The target is the sensor histidine kinase NatK C-terminal domain-containing protein from Erysipelotrichales, possibly just one domain of it.

Target sequence: MFEYFLVFEKEESLNLELQPLSDLLNYIRENIEFMQQDDMNITYTLEDEHYQIACNIEMLQRAMDNLFSNMHKYADHSATAIVHGICEGNQYQLYMSNQICIDDEKVESNRIGLKSVEKIIMMHNGTVNIDVKGNTFTVVLELPLVIAE

The site is a face of β-strands bordered by loops. An 80-residue minibinder lays its first helix across these strands, with further contacts from the following loop and the second helix.

Starting binder sequence: MTKIQKLRAEYRLEKGKVGRAAILLEIAANDFKGVLRKSKHFSKKEKLEAAERVEDAAKDLEKAIKGFKKFVKKAKRVLA

Computed backbone of the complex, before any changes:
């Protein structure tokens, strides 16, 4: 059973196709808008240029679902969360930060909840960096870009 | 590569550096604001460290802006 699931998941990740960056960004906007309707205060900008990403879009969508549901669950909703996406060279960098209550168990649970995101992004030749400083939980996610011609 | 293609690539890199630094400054500033608002939960050292992170992020943004200005001067010479 476990080996079957692992083989199935690896087969899906090996099927990377060029997808427009804008499709991923639209999915991210939908996640943000859903959380704003649920009374979360989020300031965001998502730079969008004519780039592509070599990806399995369904896997990236699952990663985004987990990423934003994790933010929704653990953020201090009385403060503003920040989501900024930029194109830097050949990488798309997604910066996410939210304020937290000072609670080491919640910080650790938050980090653990992002392990699937880290795995999916690494399978897409990207990186995820998680940092906690002061009252702030920060996630920086990077994905390689391909120029759309 | 053509001169214009090289300028476009350098522009994207230098613009990205400015964007990254601006975002990181905003995050550091918001953290400092939160640390001050919840001051009783943080030591004097922790509050000073949050302020220093803001100062360091501001210095990084200044450096990125200087790099972008240097790129613009170079581009103007190439295009002249």
């Amino acid at each position: 059973m476990f080996e079957y699931f692992l083989v199935f998941e690896k087969e899906e990740s090996l099927n990377l196709e060029l997808q427009p960056l804008s499709d991923l960004l639209n999915y991210i906007r939908e996640n943000i808008e859903f959380m704003q309707q649920d009374d979360m205060n989020i300031t965001y900008t998502l730079e969008d240029e004519h780039y592509q990403i070599a990806c399995n879009i369904e896997m990236l969508q699952r990663a985004m679902d987990n990423l934003f549901s994790n933010m929704h669950k653990y953020a201090d909703h009385s403060a503003t969360a920040i989501v900024h996406g930029i194109c830097e060279g050949n990488q798309y960098q997604l910066y996410m930060s939210n304020q937290i209550c000072i609670d080491d168990e919640k910080v650790e649970s938050n980090r653990i909840g992002l392990k699937s995101v880290e795995k999916i992004i690494m399978m897409h030749n990207g990186t995820v960096n998680i940092d906690v400083k002061g009252n702030t939980f920060t996630v920086v996610l990077e994905l390689p870009l391909v120029i759309a011609e | 590569m053509t001169k214009i293609q090289k300028l476009r690539a350098e522009y994207r890199l230098e613009k990205g550096k400015v964007g990254r630094a601006a975002i990181l400054l905003e995050i550091a500033a918001n953290d400092f604001k939160g640390v001050l608002r919840k001051s009783k939960h943080f030591s004097k050292k922790e509050k000073l460290e949050a302020a220093e992170r803001v100062e360091d992020a501001a210095k990084d943004l200044e450096k990125a802006i200087k790099g972008f200005k240097k790129f613009v001067k170079k581009a103007k010479r190439v295009l002249a």

All structures and binding outcomes here come from computer models, not from measurements.

## Mutant 1

What happens when I23M, I27H and D31S are made together in the binder's first helix?

Result: The mutant is predicted to bind much worse. In the starting design, I23 rests against target H84, I86 and Y95, I27 meets target S97, and D31 hydrogen-bonds to target N135 and T136. The mutant cannot be placed reliably, so no single substitution can be blamed.

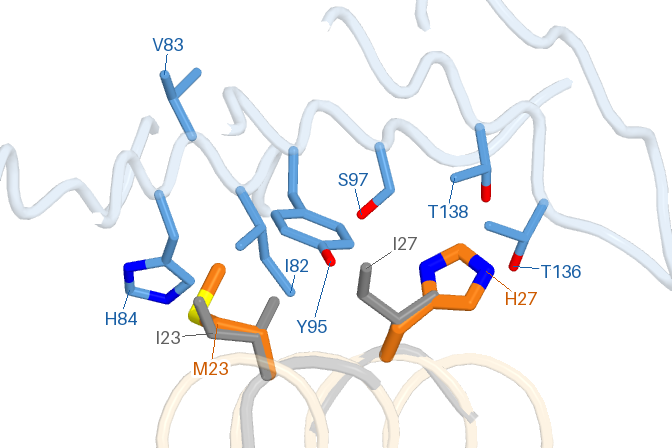
I27H and I23M on the earlier pose near target H84, Y95 and S97, with old side chains gray, new ones orange and target residues blue. Throughout, dashed lines are the polar contacts of just the one model drawn; the text counts only contacts that most of the models share.

## Mutant 2

How does the binder fare with G16D and D31E in the first helix and K38N in the loop?

Result: It is a far poorer predicted binder, with no dependable pose. G16 only grazes the target, but K38 forms a salt bridge with target D76 and a hydrogen bond to the backbone of target I100. Shorter, neutral asparagine probably cannot replace it, although the other substitutions may also contribute.

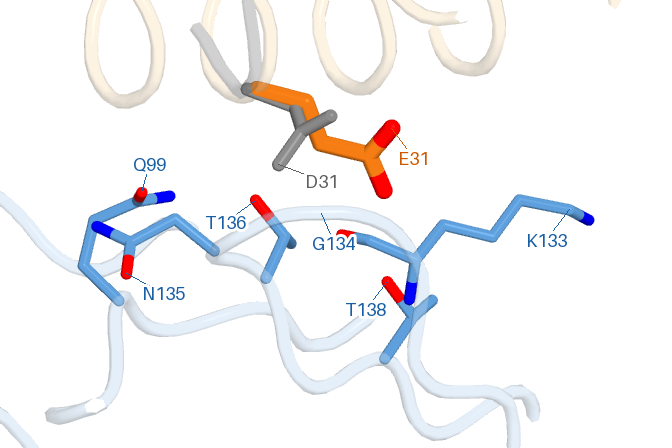
D31E on the earlier pose, beside target G134, N135 and T136.

## Mutant 3

What do the loop substitutions K38T and H41I do?

Result: The design is predicted to bind far worse, and its placement is uncertain. Threonine lacks the charge and reach that K38 offers target D76, while isoleucine reshapes the side chain lying against target I102. Either could matter.

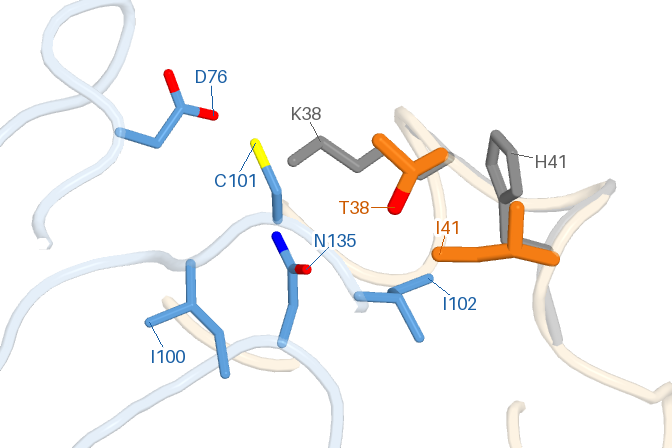
K38T and H41I on the earlier pose, near target D76, I100 and I102.

## Mutant 4

How do K15Q, G16A and D31E, all in the first helix, affect binding?

Result: This is a much poorer predicted binder, again without a trustworthy pose. Glutamine removes the charge that pairs K15 with target E47, alanine adds bulk near target I86, and glutamate lengthens the acid facing target T136. Their effects cannot be separated here, and the starting design remains the current lead.

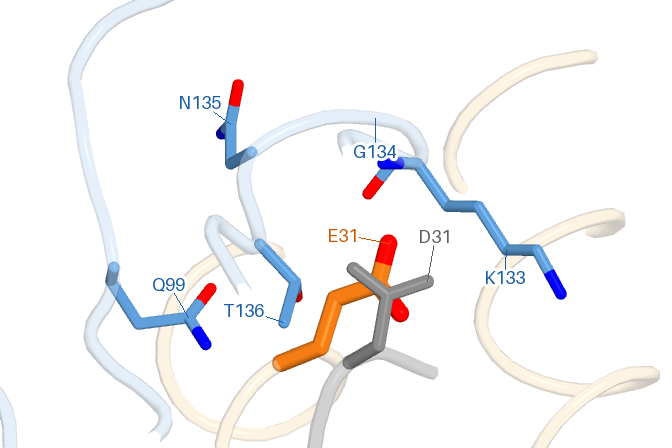
D31E with target Q99, G134, N135 and T136.

## Mutant 5

What follows from K17R alone, in the first helix?

Result: The mutant is predicted to bind better and becomes the current lead. Arginine keeps the positive charge and, like lysine, only brushes target E88. Farther along the helix, N30 gains hydrogen bonds to target T80 and Q99, and D31 settles against target G134. The contacts at position 17 do not themselves explain the gain.

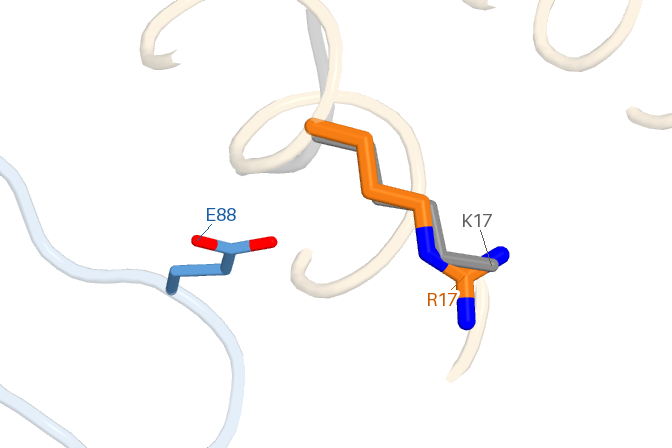
K17R beside target E88.

## Mutant 6

What about G19A and F32L in the first helix, with L48R in the second?

Result: This is a better predicted binder, and all three substitutions are kept. Where glycine hardly reaches target I86, the alanine methyl group packs against it. Binder R12 also gains contact with target I147, and K15 a hydrogen bond to the backbone of target C87. Positions 32 and 48 have no lasting target contact before or after. Alanine's nonpolar contact and preference for helices are plausible causes, but G19A is never tested alone.

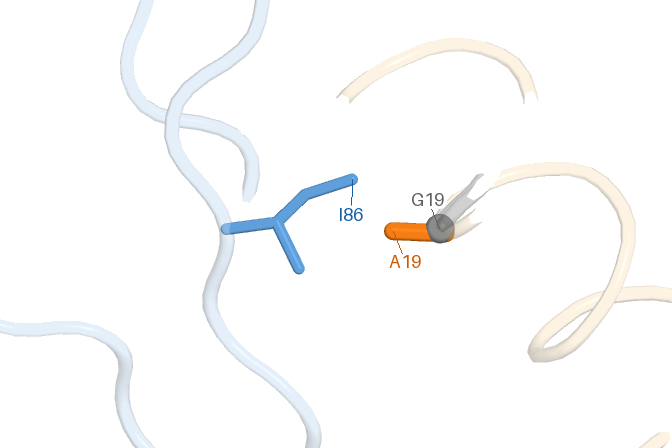
G19A beside target I86.

## Mutant 7

Does L24I, in the first helix, change the prediction?

Result: Yes, the mutant is predicted to bind worse. L24 lies against target Y95, whereas isoleucine makes no steady contact. The two are equal in size, so branching closer to the backbone probably keeps isoleucine from reaching the ring. Binder R12 and V35 also lose packing, although F42 gains some against target I102.

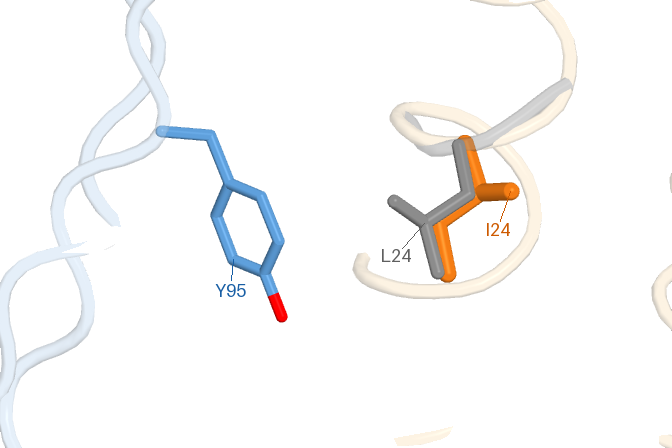
L24I beside target Y95.

## Mutant 8

What is the effect of R12L in the first helix with F42L in the loop?

Result: The pair gives a far poorer predicted binder, which adopts a different pose. Position 12 moves from target I147 to E142, and L42 loses the contacts that phenylalanine makes with target G134 and N135. These positions may steady opposite ends of the interface, but their separate contributions are unknown.

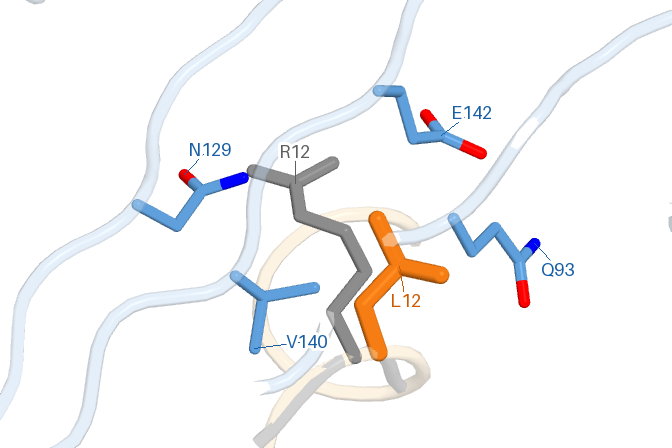
R12L near target V140 and E142, with the old binder laid onto the new pose.

## Mutant 9

How does the current lead respond to K38N and F42V in the loop, plus R53K in the second helix?

Result: It is predicted to bind much worse. N38 only skims target N135, giving up lysine's links to target D76, I100 and I102. The smaller V42 no longer reaches target G134 and N135. Where R53 packs against target K133, K53 places a like charge nearby. Any of these changes could contribute.

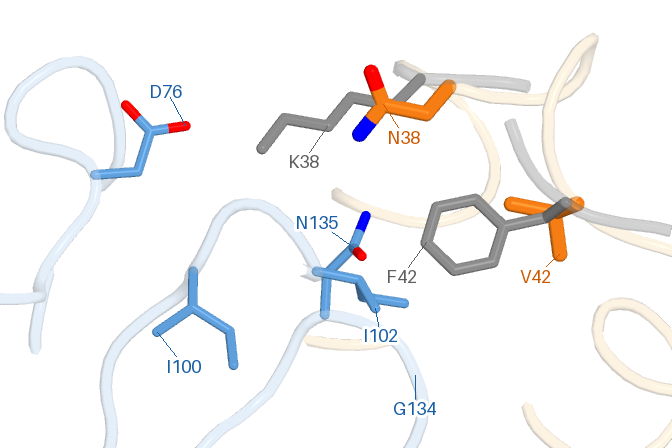
K38N and F42V with target D76, I100, I102, G134 and N135.

## Mutant 10

What does L24P do in the first helix?

Result: It makes a much poorer predicted binder with no reliable placement. The leucine that meets target Y95 is gone, and proline, lacking a backbone NH, probably distorts the helix as well. That would explain a larger penalty than for L24I.

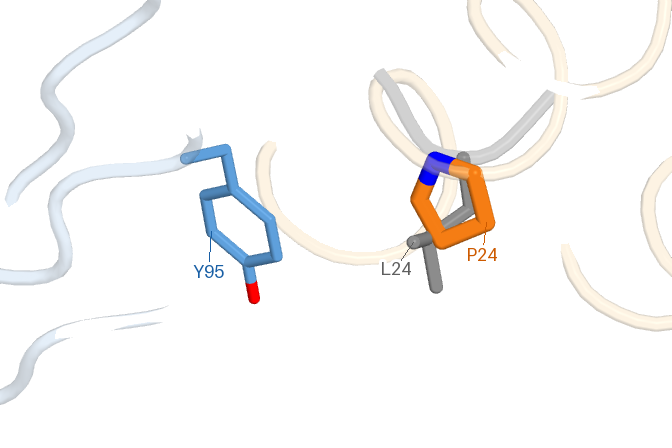
L24P on the earlier pose, beside target Y95.

## Mutant 11

How does E26N, in the first helix, compare with the current lead?

Result: It is predicted to bind far worse. E26 lies along target I82 and hydrogen-bonds to target H84, while asparagine scarcely reaches either. Glutamate's length, and perhaps its charge, seems necessary. Contacts also shift elsewhere, with K15 gaining a salt bridge to target E49 but losing its bond to target C87.

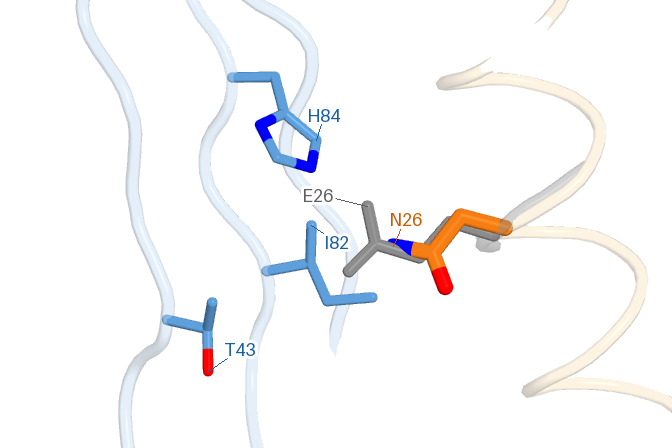
E26N with target T43, I82 and H84.

## Mutant 12

What happens with the first-helix substitution D31E by itself?

Result: The mutant is a far poorer predicted binder. D31 hydrogen-bonds to the backbone of target N135 and T136 and to the T136 side chain, whereas glutamate retains only packing against T136. The charge is unchanged, so the extra methylene probably pushes the carboxylate out of position. Binder V35 and K38 each lose a contact too. This substitution may account for part of the losses in mutants 2 and 4.

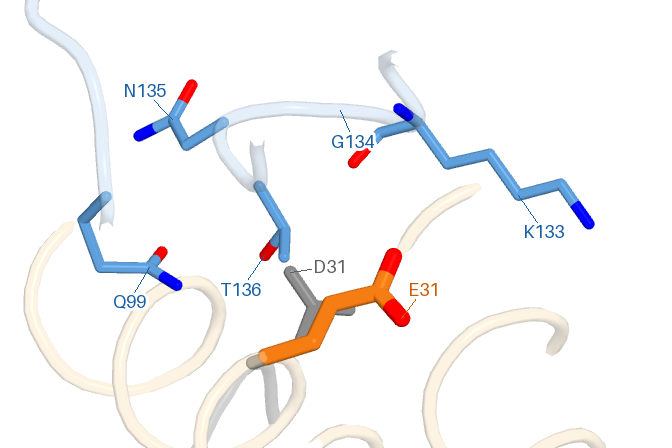
D31E beside target K133, G134, N135 and T136.

## Mutant 13

What comes of K15V in the first helix?

Result: The design is predicted to bind much worse. Short, nonpolar valine makes neither the salt bridge to target E47 nor the hydrogen bond to the backbone of target C87. Binder R12 picks up bonds to target E49 and C87, apparently without compensating, and D31 loses its bonds to the target backbone.

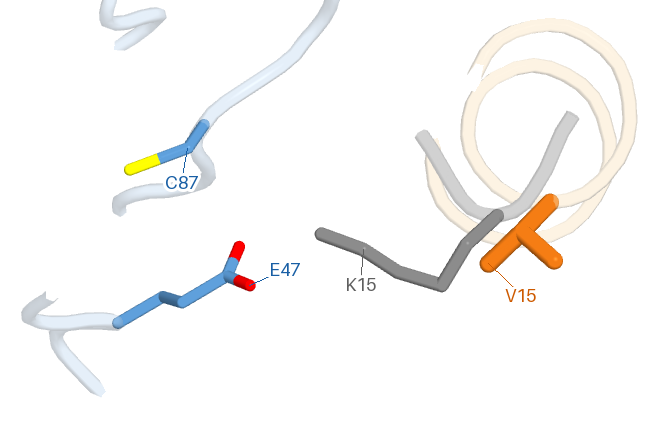
K15V with target E47 and C87.

## Mutant 14

How do R17K in the first helix and E62Q in the second fare together?

Result: They give a better predicted binder, which becomes the current lead. The restored lysine still only brushes target E88, and position 62 loses its negative charge without engaging the target in either form. Binder R12 gains hydrogen bonds to the backbone of target G89. The benefit appears indirect and cannot be assigned to either substitution.

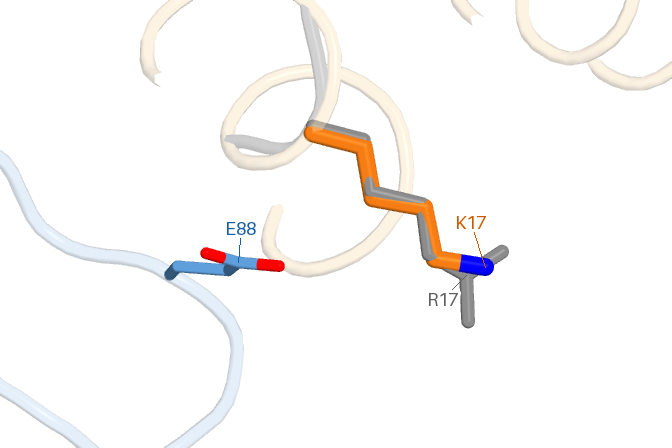
R17K beside target E88.

## Mutant 15

What is the outcome of G34S, late in the first helix?

Result: The mutant is predicted to bind worse. Glycine only grazes target Q99, while serine packs against and hydrogen-bonds to target Q99 and N135. Binder R37 also gains a salt bridge with target D76, but R12 loses its backbone-to-backbone bond with target G89. The contacts do not clearly explain the decline, a reminder that added bonds need not improve a design.

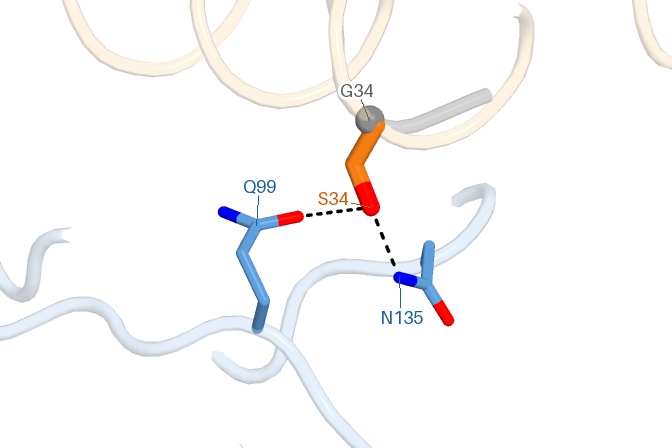
G34S with target Q99 and N135.

## Mutant 16

What do K17N and D31W do in the first helix?

Result: They yield a much poorer predicted binder whose pose is uncertain. Asparagine removes a charge at the fringe, near target E88. Bulky tryptophan cannot reproduce aspartate's bonds to target N135 and T136. Given mutant 12, D31W is the likelier cause, though it is not isolated.

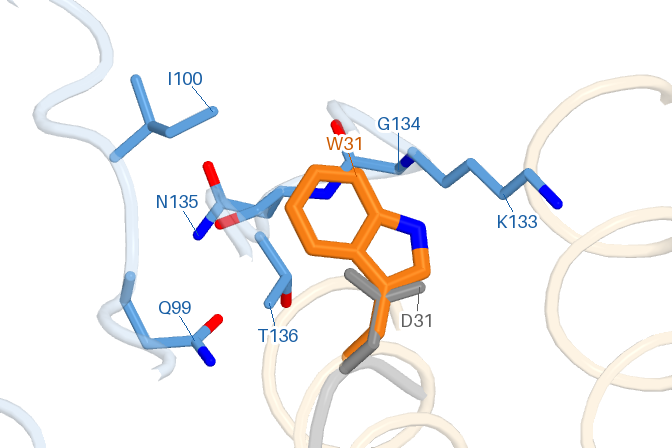
D31W on the earlier pose, near target Q99, G134, N135 and T136.

## What the target wants

The best design is mutant 14, which is predicted to bind far better than the start and has a confidently modelled interface. It carries G19A, F32L, L48R and E62Q, with position 17 back to lysine.

Final binder sequence: MTKIQKLRAEYRLEKGKVARAAILLEIAANDLKGVLRKSKHFSKKEKREAAERVEDAAKDLQKAIKGFKKFVKKAKRVLA

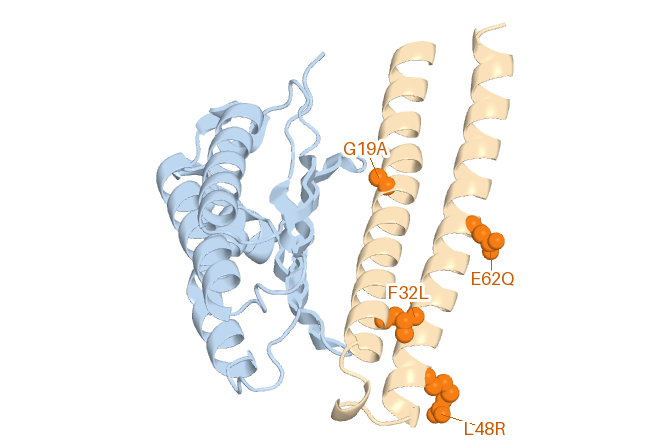
The final complex, with the target pale blue, the binder pale orange and side chains that differ from the start as orange spheres.

The predictions favor a helix that lays nonpolar side chains (A19, I23, L24 and I27) over target H84, I86, Y95 and S97, flanked by polar residues of the proper reach. Single substitutions give the firmest support to lysine at 15 for target E47 and C87, leucine at 24 for target Y95, glutamate at 26 for target I82 and H84, and aspartate at 31 for target N135 and T136. Combined substitutions suggest, less firmly, keeping long, positive R12 and K38 and aromatic F42.

The predictions disfavor enlarging binder position 31, short neutral side chains at 15 or 26, isoleucine or proline at 24, and serine in place of G34. Even substitutions that preserve charge or size can lower predicted binding when their shape no longer fits.